Antibody Fv variants against a polyubiquitin-like protein

The target is a polyubiquitin-like protein from Gnathostomata, possibly a single domain of it: MGKIFQVIIYGLRDEKIIIDLGSTEEEMNNTTVLELKTKIVLRLPGNSDSPEDLRLIFANKELKDSAKLSDYQIKDNSVILMILRLPGKN

The starting Fv, with heavy (H:) and light (L:) chains each numbered sequentially: VH: QVQLVQSGAEVKKPGASVKVSCKASGYTFTDYNINWVRQAPGQGLEWMGDIIFVADYIQYDKKFQGRVTMTRDTSISTAYMELSRLRSDDTAVYYCARKSFGNKSSSGLGVWGQGTTVTVSS VL: DIQMTQSPSFLSASVGDRVTITCRASQGVRSYLAWYQQKPEKAPKRLIYAASKLASGVPSRFSGSGSGTEFTLTISSLQPEDFATYYCQQYYYVPWTFGQGTKLEIK

A model of the two together, with the target as the first chain:
Amino acid sequence: MGKIFQVIIYGLRDEKIIIDLGSTEEEMNNTTVLELKTKIVLRLPGNSDSPEDLRLIFANKELKDSAKLSDYQIKDNSVILMILRLPGKN
Amino acid sequence: QVQLVQSGAEVKKPGASVKVSCKASGYTFTDYNINWVRQAPGQGLEWMGDIIFVADYIQYDKKFQGRVTMTRDTSISTAYMELSRLRSDDTAVYYCARKSFGNKSSSGLGVWGQGTTVTVSS
Amino acid sequence: DIQMTQSPSFLSASVGDRVTITCRASQGVRSYLAWYQQKPEKAPKRLIYAASKLASGVPSRFSGSGSGTEFTLTISSLQPEDFATYYCQQYYYVPWTFGQGTKLEIK
């Protein structure tokens, strides 16, 4: 039976989303932050949200789009906070 | 009984700092976020920032960035807000308030402290 | 930041009246909106969350409606204890923002 590697996304609007990242640890480790944001946006309601509107936080660090999840020591079942920023605002 | 109890009133001179405490009881402190909101005399409510325990993350409204520091001591279920370089327009009542996360309750700020009056006078 | 604008800013009404207070968001916040009641020298009290859900212990004469950019708080039959200032607050985009308040006086 194959294992599914996943992360748990919490939002400040009381969202909880479980994102599947593949069947091997290598698939999870090589997932980029931007790829993760893309997967999250597909699960969010509304058509105005895009990966660029998300900020992801793990262990008090904001995740950079080009980094891999393994660069932040993100493991299976890690909890990641998402924050939606106002479009066009930093 | 769920409760947030804040430290007492403060009188400060311009340029000083103030640190307000908010002690939680009746629930597991790290299961909820702590927000700080202030209200100047005769004015509305202004969000200052929050402590988000699930990600060990603290965020501030840009208006206060560089002057505000929010901290916590989970061993005594207490959150703190410190505002530095005080000005007369920082005179306000400062509230802590609790908000749920991660369970789709969508609850807003459900439990509030009693408020801490900070007066900044020259 | 999302600007929250309440209307009216000041309202005077009689006991028994139906009172409606509106809140407009400068951008859509879906249903992530709360209403608070604040009496003089007291902390705010949550009345409504998720635009329309009544908080525990709040009388059923209070109700909320709306989504997106337009929201209302209704008191179906005003009581003397409803003298207070009412605030809306969005919690969709950080920073969280409040309306400027509606002060309700009882005639």
């Amino acid at each position: 039976m194959g294992k599914i590697f996943q992360v748990i996304i919490y939002g400040l609007r009381d969202e909880k989303i479980i994102i599947d990242l593949g069947s091997t640890e290598e698939e999870m480790n090589n997932t980029t932050v931007l790829e993760l944001k893309t997967k999250i946006v597909l699960r969010l309601p509304g058509n105005s949200d895009s990966p660029e509107d998300l900020r992801l936080i793990f262990a008090n660090k904001e995740l950079k789009d080009s980094a891999k999840l393994s660069d932040y020591q993100i493991k299976d079942n890690s909890v990641i906070l998402m924050i939606l920023r106002l479009p066009g605002k930093n | 009984q769920v409760q947030l109890v804040q430290s007492g009133a403060e009188v400060k001179k311009p340029g000083a700092s103030v640190k307000v405490s908010c002690k939680a009881s009746g629930y597991t402190f790290t299961d909820y976020n702590i927000n700080w909101v202030r209200q100047a005399p005769g004015q509305g409510l202004e969000w200052m920032g929050d402590i988000i325990f699930v990600a060990d993350y603290i965020q501030y409204d840009k208006k206060f960035q560089g002057r505000v520091t929010m901290t916590r001591d989970t061993s005594i279920s207490t959150a703190y807000m410190e505002l530095s370089r005080l000005r007369s327009d920082d005179t306000a009542v400062y509230y802590c308030a609790r908000k749920s996360f991660g369970n789709k309750s969508s609850s807003g700020l459900g439990v509030w402290g009693q408020g801490t009056t900070v007066t900044v006078s020259s | 930041d999302i600007q929250m604008t309440q209307s009216p800013s000041f309202l005077s009404a009689s006991v028994g009246d139906r009172v409606t207070i509106t809140c407009r968001a400068s951008q859509g916040v879906r249903s992530y909106l709360a209403w608070y009641q604040q009496k003089p020298e007291k902390a705010p009290k949550r009345l409504i969350y998720a635009a329309s859900k009544l908080a525990s212990g709040v009388p059923s004469r209070f109700s909320g409606s709306g989504s997106g950019t337009e929201f209302t708080l209704t008191i179906s039959s005003l009581q003397p204890e409803d003298f207070a200032t009412y605030y809306c607050q969005q919690y969709y985009y950080v920073p969280w923002t409040f309306g400027q308040g509606t002060k309700l006086e009882i005639k």

All structures here are computed, and every effect on binding is a judgment drawn from a predicted interface rather than a measurement.

Round 1. The mutation is L:Trp96 to Phe, in CDR-L3, where the tryptophan rests against target Leu12. Predicted affinity is lower, and the starting design remains the parent sequence. The variant cannot be placed reliably on the target, so there are no new contacts to explain the result.

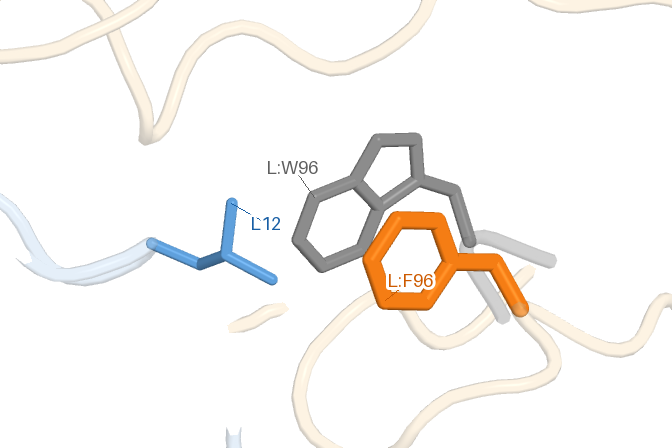
L:Trp96 to Phe beside target Leu12, with the old side chain in gray, the new one in orange and the target in blue. The close-ups each come from a single predicted structure, whose polar contacts are dashed; the text follows the consensus of the predictions, so the two can differ.

Round 2. H:Asn103 to Ser is paired with L:Tyr93 to Lys. The asparagine, in CDR-H3, only grazes target Asp14, while the CDR-L3 tyrosine lies along target Leu84, Arg85, Leu86 and Pro87. Predicted binding is about the same, and neither mutation is kept. The serine makes a backbone-to-backbone hydrogen bond with target Arg13. The lysine still touches target Leu84 and Leu86 and forms salt bridges with target Asp49 and Asp53. These gains may be offset by lost packing, including that of H:Val54 on target Tyr10 and L:Ile2 on target Leu86.

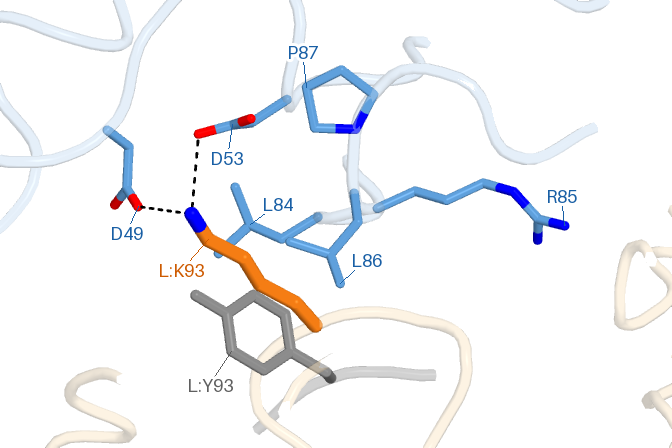
L:Tyr93 to Lys, with target Asp49, Asp53 and the stretch from Leu84 to Pro87.

Round 3. H:Ile52 to Gln changes a CDR-H2 residue that sits against target Leu12 and Leu81. The variant is predicted to bind about as well as the parent sequence, which stays in place. Glutamine touches both leucines, and H:Val54 now reaches target Leu81 too. The methylene groups of glutamine can probably supply much of the packing that isoleucine provides.

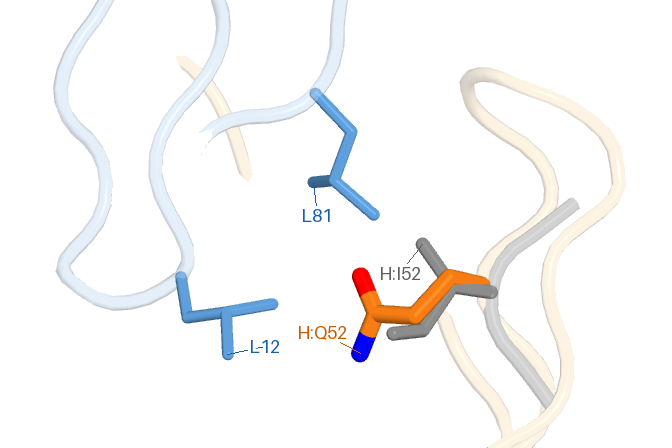
H:Ile52 to Gln, with target Leu12 and Leu81.

Round 4. The mutation is L:Tyr92 to Gln, in CDR-L3, where the tyrosine both lies against target Arg13 and hydrogen bonds to it. This is predicted to strengthen binding, and the variant becomes the parent sequence. Glutamine keeps the hydrogen bond without the ring packing. Target Arg85 gains a hydrogen bond from H:Gln59 and contact with L:Val94, although L:Tyr93 leaves target Pro87 and L:Arg30 comes near the like charge of target Arg13. A slimmer polar side chain may satisfy the arginine while letting the neighboring loops settle more favorably.

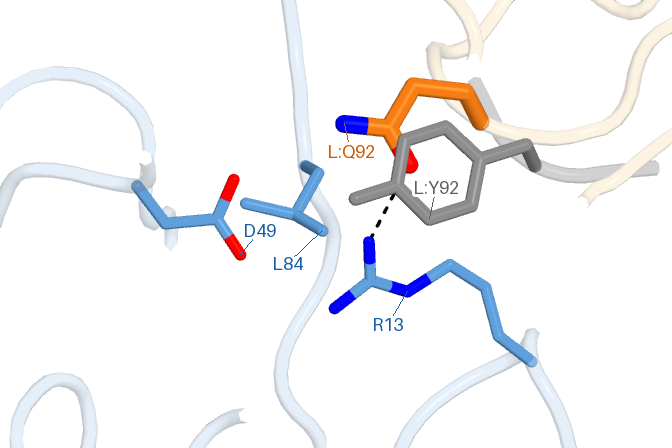
L:Tyr92 to Gln, with target Arg13, Asp49 and Leu84.

Round 5. H:Asp56 to Tyr comes with H:Ser100 to Pro. The CDR-H2 aspartate has only marginal contact with target Asn60, and the CDR-H3 serine hydrogen bonds to target Asp14. Predicted affinity is far lower, so both mutations are dropped. No dependable model of the complex emerges. Proline lacks both the hydroxyl and the backbone NH of serine and could distort CDR-H3, but the bulky tyrosine could also be responsible.

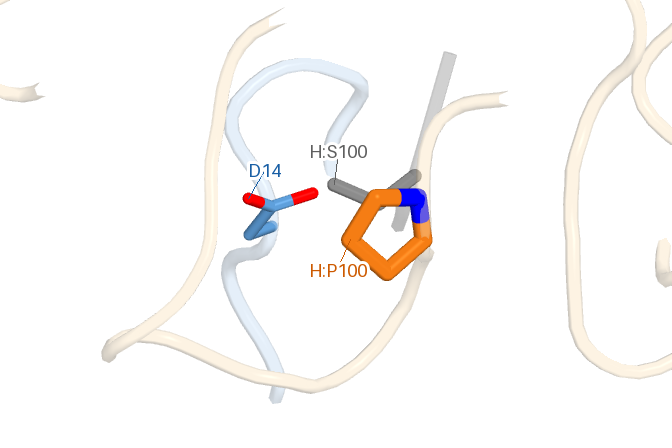
H:Ser100 to Pro, with target Asp14.

Round 6. L:Trp96 to Phe is tried on the parent sequence that now carries L:Gln92, with the tryptophan still against target Leu12. The variant is predicted to bind better and is carried forward. Phenylalanine keeps the leucine contact, and the backbones of H:Gly102, H:Asn103 and H:Lys104 gain hydrogen bonds to target Asp14. The smaller ring may let CDR-H3 close around that aspartate. Any such benefit depends on context, since the same mutation lowers predicted affinity in round 1, where the only difference is L:Tyr92.

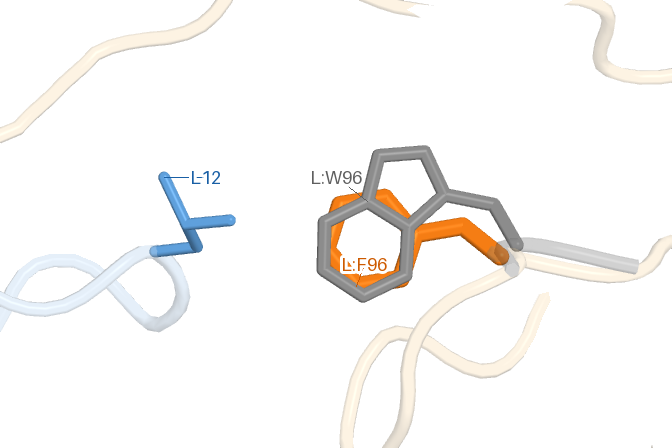
L:Trp96 to Phe, with target Leu12.

Round 7. H:Ser105 to Pro alters a CDR-H3 residue whose backbone hydrogen bonds to target Asp14. The mutation is predicted to weaken binding and is not kept. Proline makes no consistent contact with the target. H:Gly102 and H:Asn103 also lose their bonds to target Asp14, turning instead to target Glu15 and Lys16, respectively. Proline has no amide hydrogen to offer a carboxylate, and its rigid ring probably shifts the rest of the loop.

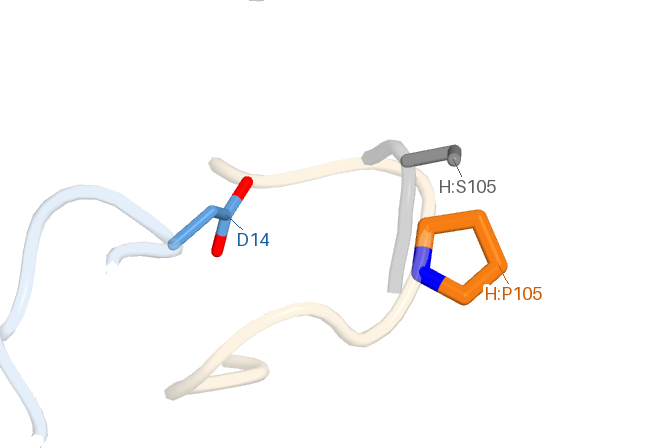
H:Ser105 to Pro, with target Asp14.

Round 8. The mutation is H:Phe101 to Ile, in CDR-H3, where the ring leans on target Tyr10. Predicted affinity is essentially unchanged, and the parent sequence keeps phenylalanine. Isoleucine touches the same tyrosine, which suggests that this contact does not need an aromatic partner. H:Lys104 and H:Ser105 lose their backbone bonds to target Asp14, and L:Val94 loses its bond to target Leu84. The contacts do not explain why these losses cost so little.

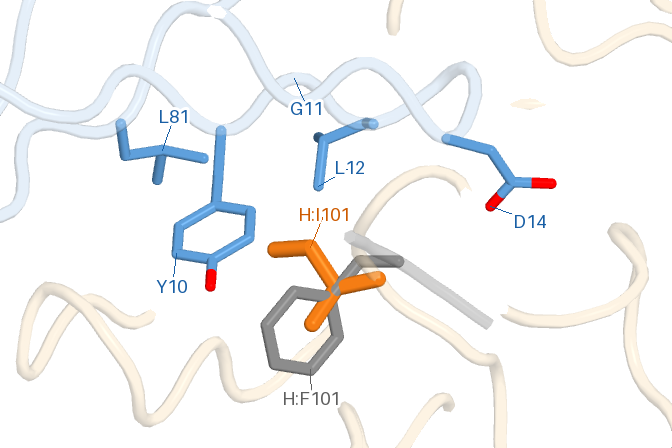
H:Phe101 to Ile, with target Tyr10, Gly11, Leu12, Asp14 and Leu81.

Round 9. H:Phe101 to Ile is combined with L:Gln92 to Tyr. The phenylalanine contacts target Tyr10, and the glutamine hydrogen bonds to target Arg13. This variant is predicted to bind worse, and the parent sequence stands. Isoleucine again meets target Tyr10, while L:Tyr92 lies against target Arg13 without a hydrogen bond. Target Asp14 exchanges its bonds to the H:Gly102 and H:Asn103 backbones for a salt bridge with H:Lys99 and a hydrogen bond with H:Ser107. Because the isoleucine alone is neutral on this parent sequence, the tyrosine is the likely cause, in line with round 4.

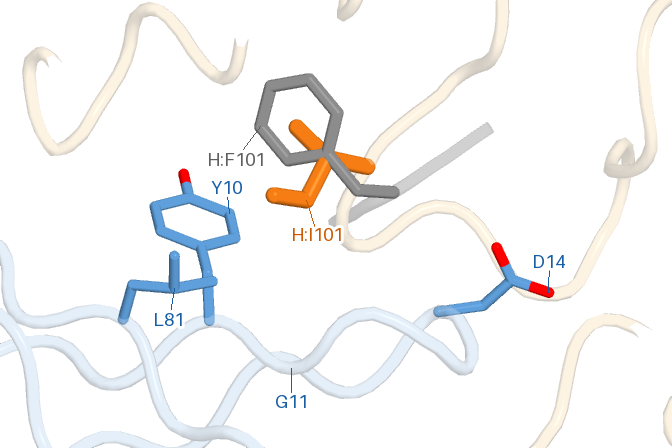
H:Phe101 to Ile, with target Tyr10, Gly11, Asp14 and Leu81.

Round 10. The mutations are H:Gly102 to Lys and L:Gln92 to Asp. The glycine backbone hydrogen bonds to target Asp14, and the glutamine to target Arg13. Together they are predicted to weaken binding greatly, and both are discarded. The variant has no trustworthy placement on the target. A lysine may not fit the turn that glycine allows, and an aspartate, though complementary to target Arg13, might be repelled by target Asp49. The two effects cannot be separated.

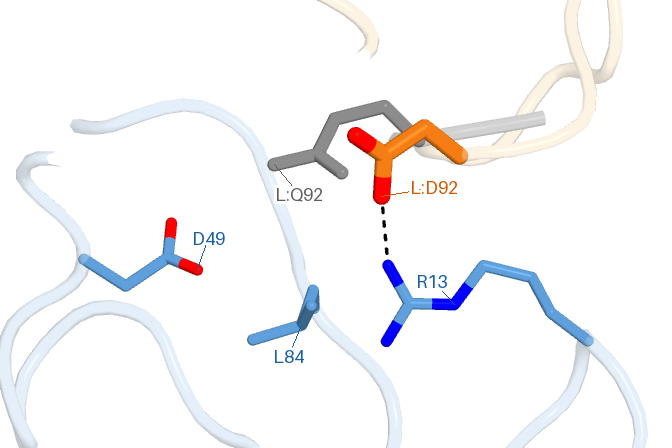
L:Gln92 to Asp, with target Arg13, Asp49 and Leu84.

Round 11. H:Asn103 to Gly is made together with L:Pro95 to Glu. The asparagine bonds to target Asp14 through its backbone, and the CDR-L3 proline has no stable target contact. Predicted affinity is higher, and both mutations enter the parent sequence. Glycine keeps the same backbone bonds and the glutamate finds no consistent partner in this model, so the contacts do not account for the gain. Either mutation could ease the conformation of its loop, but neither is tested alone.

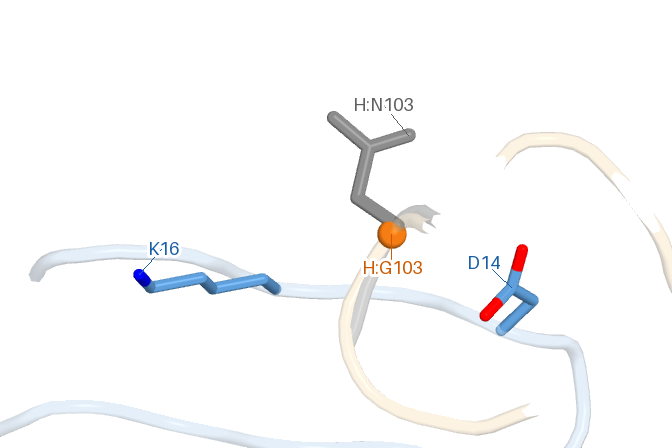
H:Asn103 to Gly, with target Asp14 and Lys16.

Round 12. H:Asn33 to Val, in CDR-H1, accompanies H:Phe101 to Ile. The asparagine just brushes target Leu12, and the phenylalanine rests on target Tyr10. The variant is predicted to bind better and becomes the parent sequence. Valine also touches the leucine only lightly, while H:Ile101 keeps the tyrosine contact and adds a backbone hydrogen bond to target Asp14. A nonpolar residue may suit the surroundings of target Leu12. However, the neutral result for isoleucine alone comes from an earlier parent sequence, so the gain cannot be assigned to valine.

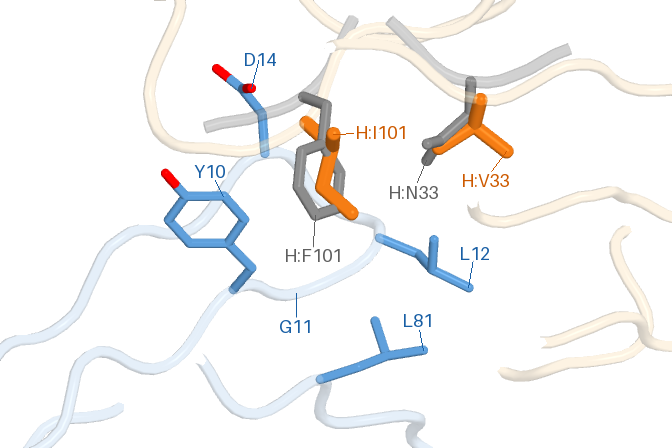
H:Phe101 to Ile and H:Asn33 to Val, with target Tyr10, Gly11, Leu12, Asp14 and Leu81.

Round 13. L:Tyr93 to Val replaces the ring that spans target Leu84 through Pro87. Predicted affinity holds about level, and the tyrosine is retained. Valine reaches only target Leu84 and Leu86, and the hydrogen bonds from H:Ile101 to target Asp14 and from L:Gln92 to target Asp49 disappear. The lysine in round 2 preserves the same leucine contacts, so these are probably the useful part of the packing here.

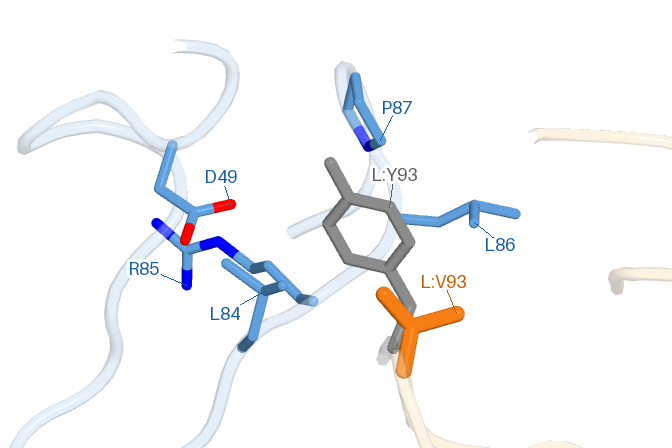
L:Tyr93 to Val, with target Asp49 and the stretch from Leu84 to Pro87.

Round 14. The mutation is L:Tyr32 to Leu, in CDR-L1, where the ring lies against target Arg13. It is predicted to weaken binding and is set aside. Leucine still touches the arginine, but L:Gln92 loses its hydrogen bond to target Asp49, while H:Tyr57 gains one to target Arg55. An aromatic face can attract a guanidinium group through a cation–pi interaction, and the inability of leucine to do so may explain the difference.

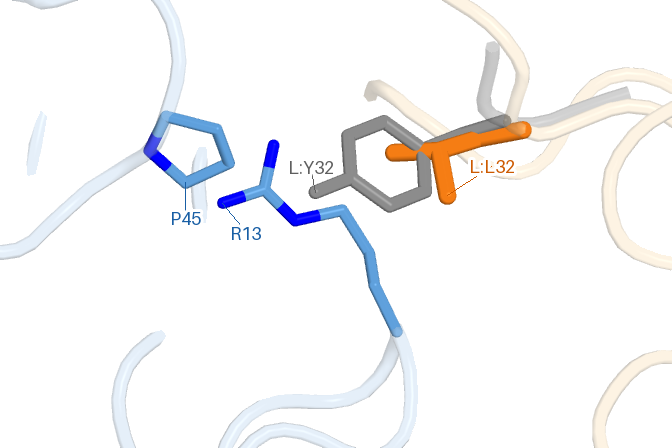
L:Tyr32 to Leu, with target Arg13 and Pro45.

Round 15. L:Phe96 to Met changes the CDR-L3 ring that contacts target Leu12. There is no clear change in predicted binding, and the parent sequence stays as it is. Methionine makes no steady contact, but L:Val94 now meets target Leu12, and both L:Val94 and L:Glu95 touch target Arg85. The hydrogen bonds lost in round 13 are lost here too. The neighboring residues seem to compensate for the missing ring.

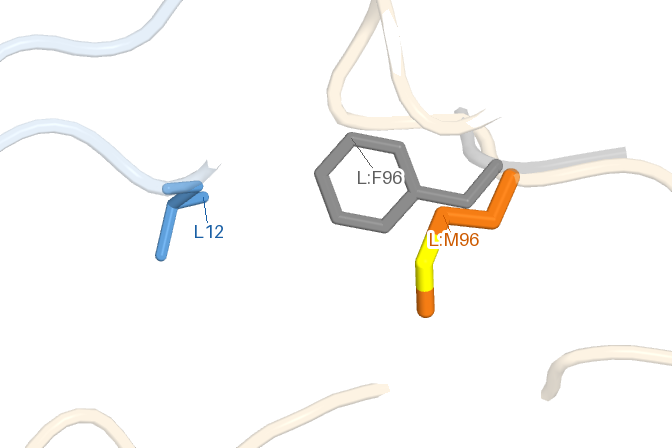
L:Phe96 to Met, with target Leu12.

The best design overall is the parent sequence from round 12: VH: QVQLVQSGAEVKKPGASVKVSCKASGYTFTDYVINWVRQAPGQGLEWMGDIIFVADYIQYDKKFQGRVTMTRDTSISTAYMELSRLRSDDTAVYYCARKSIGGKSSSGLGVWGQGTTVTVSS VL: DIQMTQSPSFLSASVGDRVTITCRASQGVRSYLAWYQQKPEKAPKRLIYAASKLASGVPSRFSGSGSGTEFTLTISSLQPEDFATYYCQQYQYVEFTFGQGTKLEIK

It carries H:Asn33 to Val, H:Phe101 to Ile, H:Asn103 to Gly, L:Tyr92 to Gln, L:Pro95 to Glu and L:Trp96 to Phe. It is predicted to bind far better than the starting Fv, and its interface is modelled with confidence. In this model L:Glu95 and L:Asp1 both form salt bridges with target Lys89.

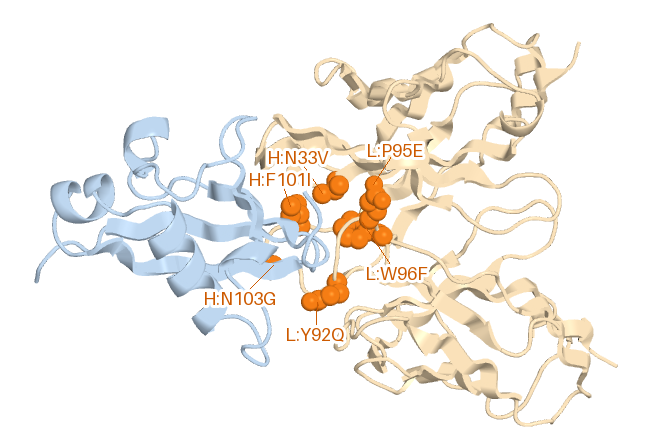
The whole final complex, with the target in pale blue, the binder in pale orange and the side chains that differ from the start as orange spheres.

The predictions favor a binder that surrounds target Leu12, Arg13 and Asp14. The aspartate is held by the CDR-H3 backbone, at H:Ile101 and from H:Gly103 to H:Ser106, so loop shape appears to matter most there, and the best design has glycines at H:102 and H:103. The arginine is best served by an aromatic ring at L:32 and a neutral, polar glutamine at L:92. The leucine is covered by H:Ile52, for which glutamine can substitute, and by L:Phe96. Phenylalanine is preferred to tryptophan there only with L:Gln92 in place, and methionine does about as well as phenylalanine.

Around this center, the predictions favor nonpolar packing. H:Val54, H:Ala55 and H:Tyr57 cover the target strand residues Tyr10, Ile57, Val79, Leu81 and Ile83, although no round varies these binder positions. Either phenylalanine or isoleucine at H:101 suits target Tyr10, and L:93 seems mainly to need enough hydrocarbon to reach target Leu84 and Leu86.

The predictions disfavor proline at H:105, leucine at L:32 and tyrosine at L:92. The largest predicted losses come from H:Tyr56 with H:Pro100 and from H:Lys102 with L:Asp92. Each pair alters a CDR-H3 residue that bonds to target Asp14, and both combinations are best avoided, although the responsible mutation in each is unresolved.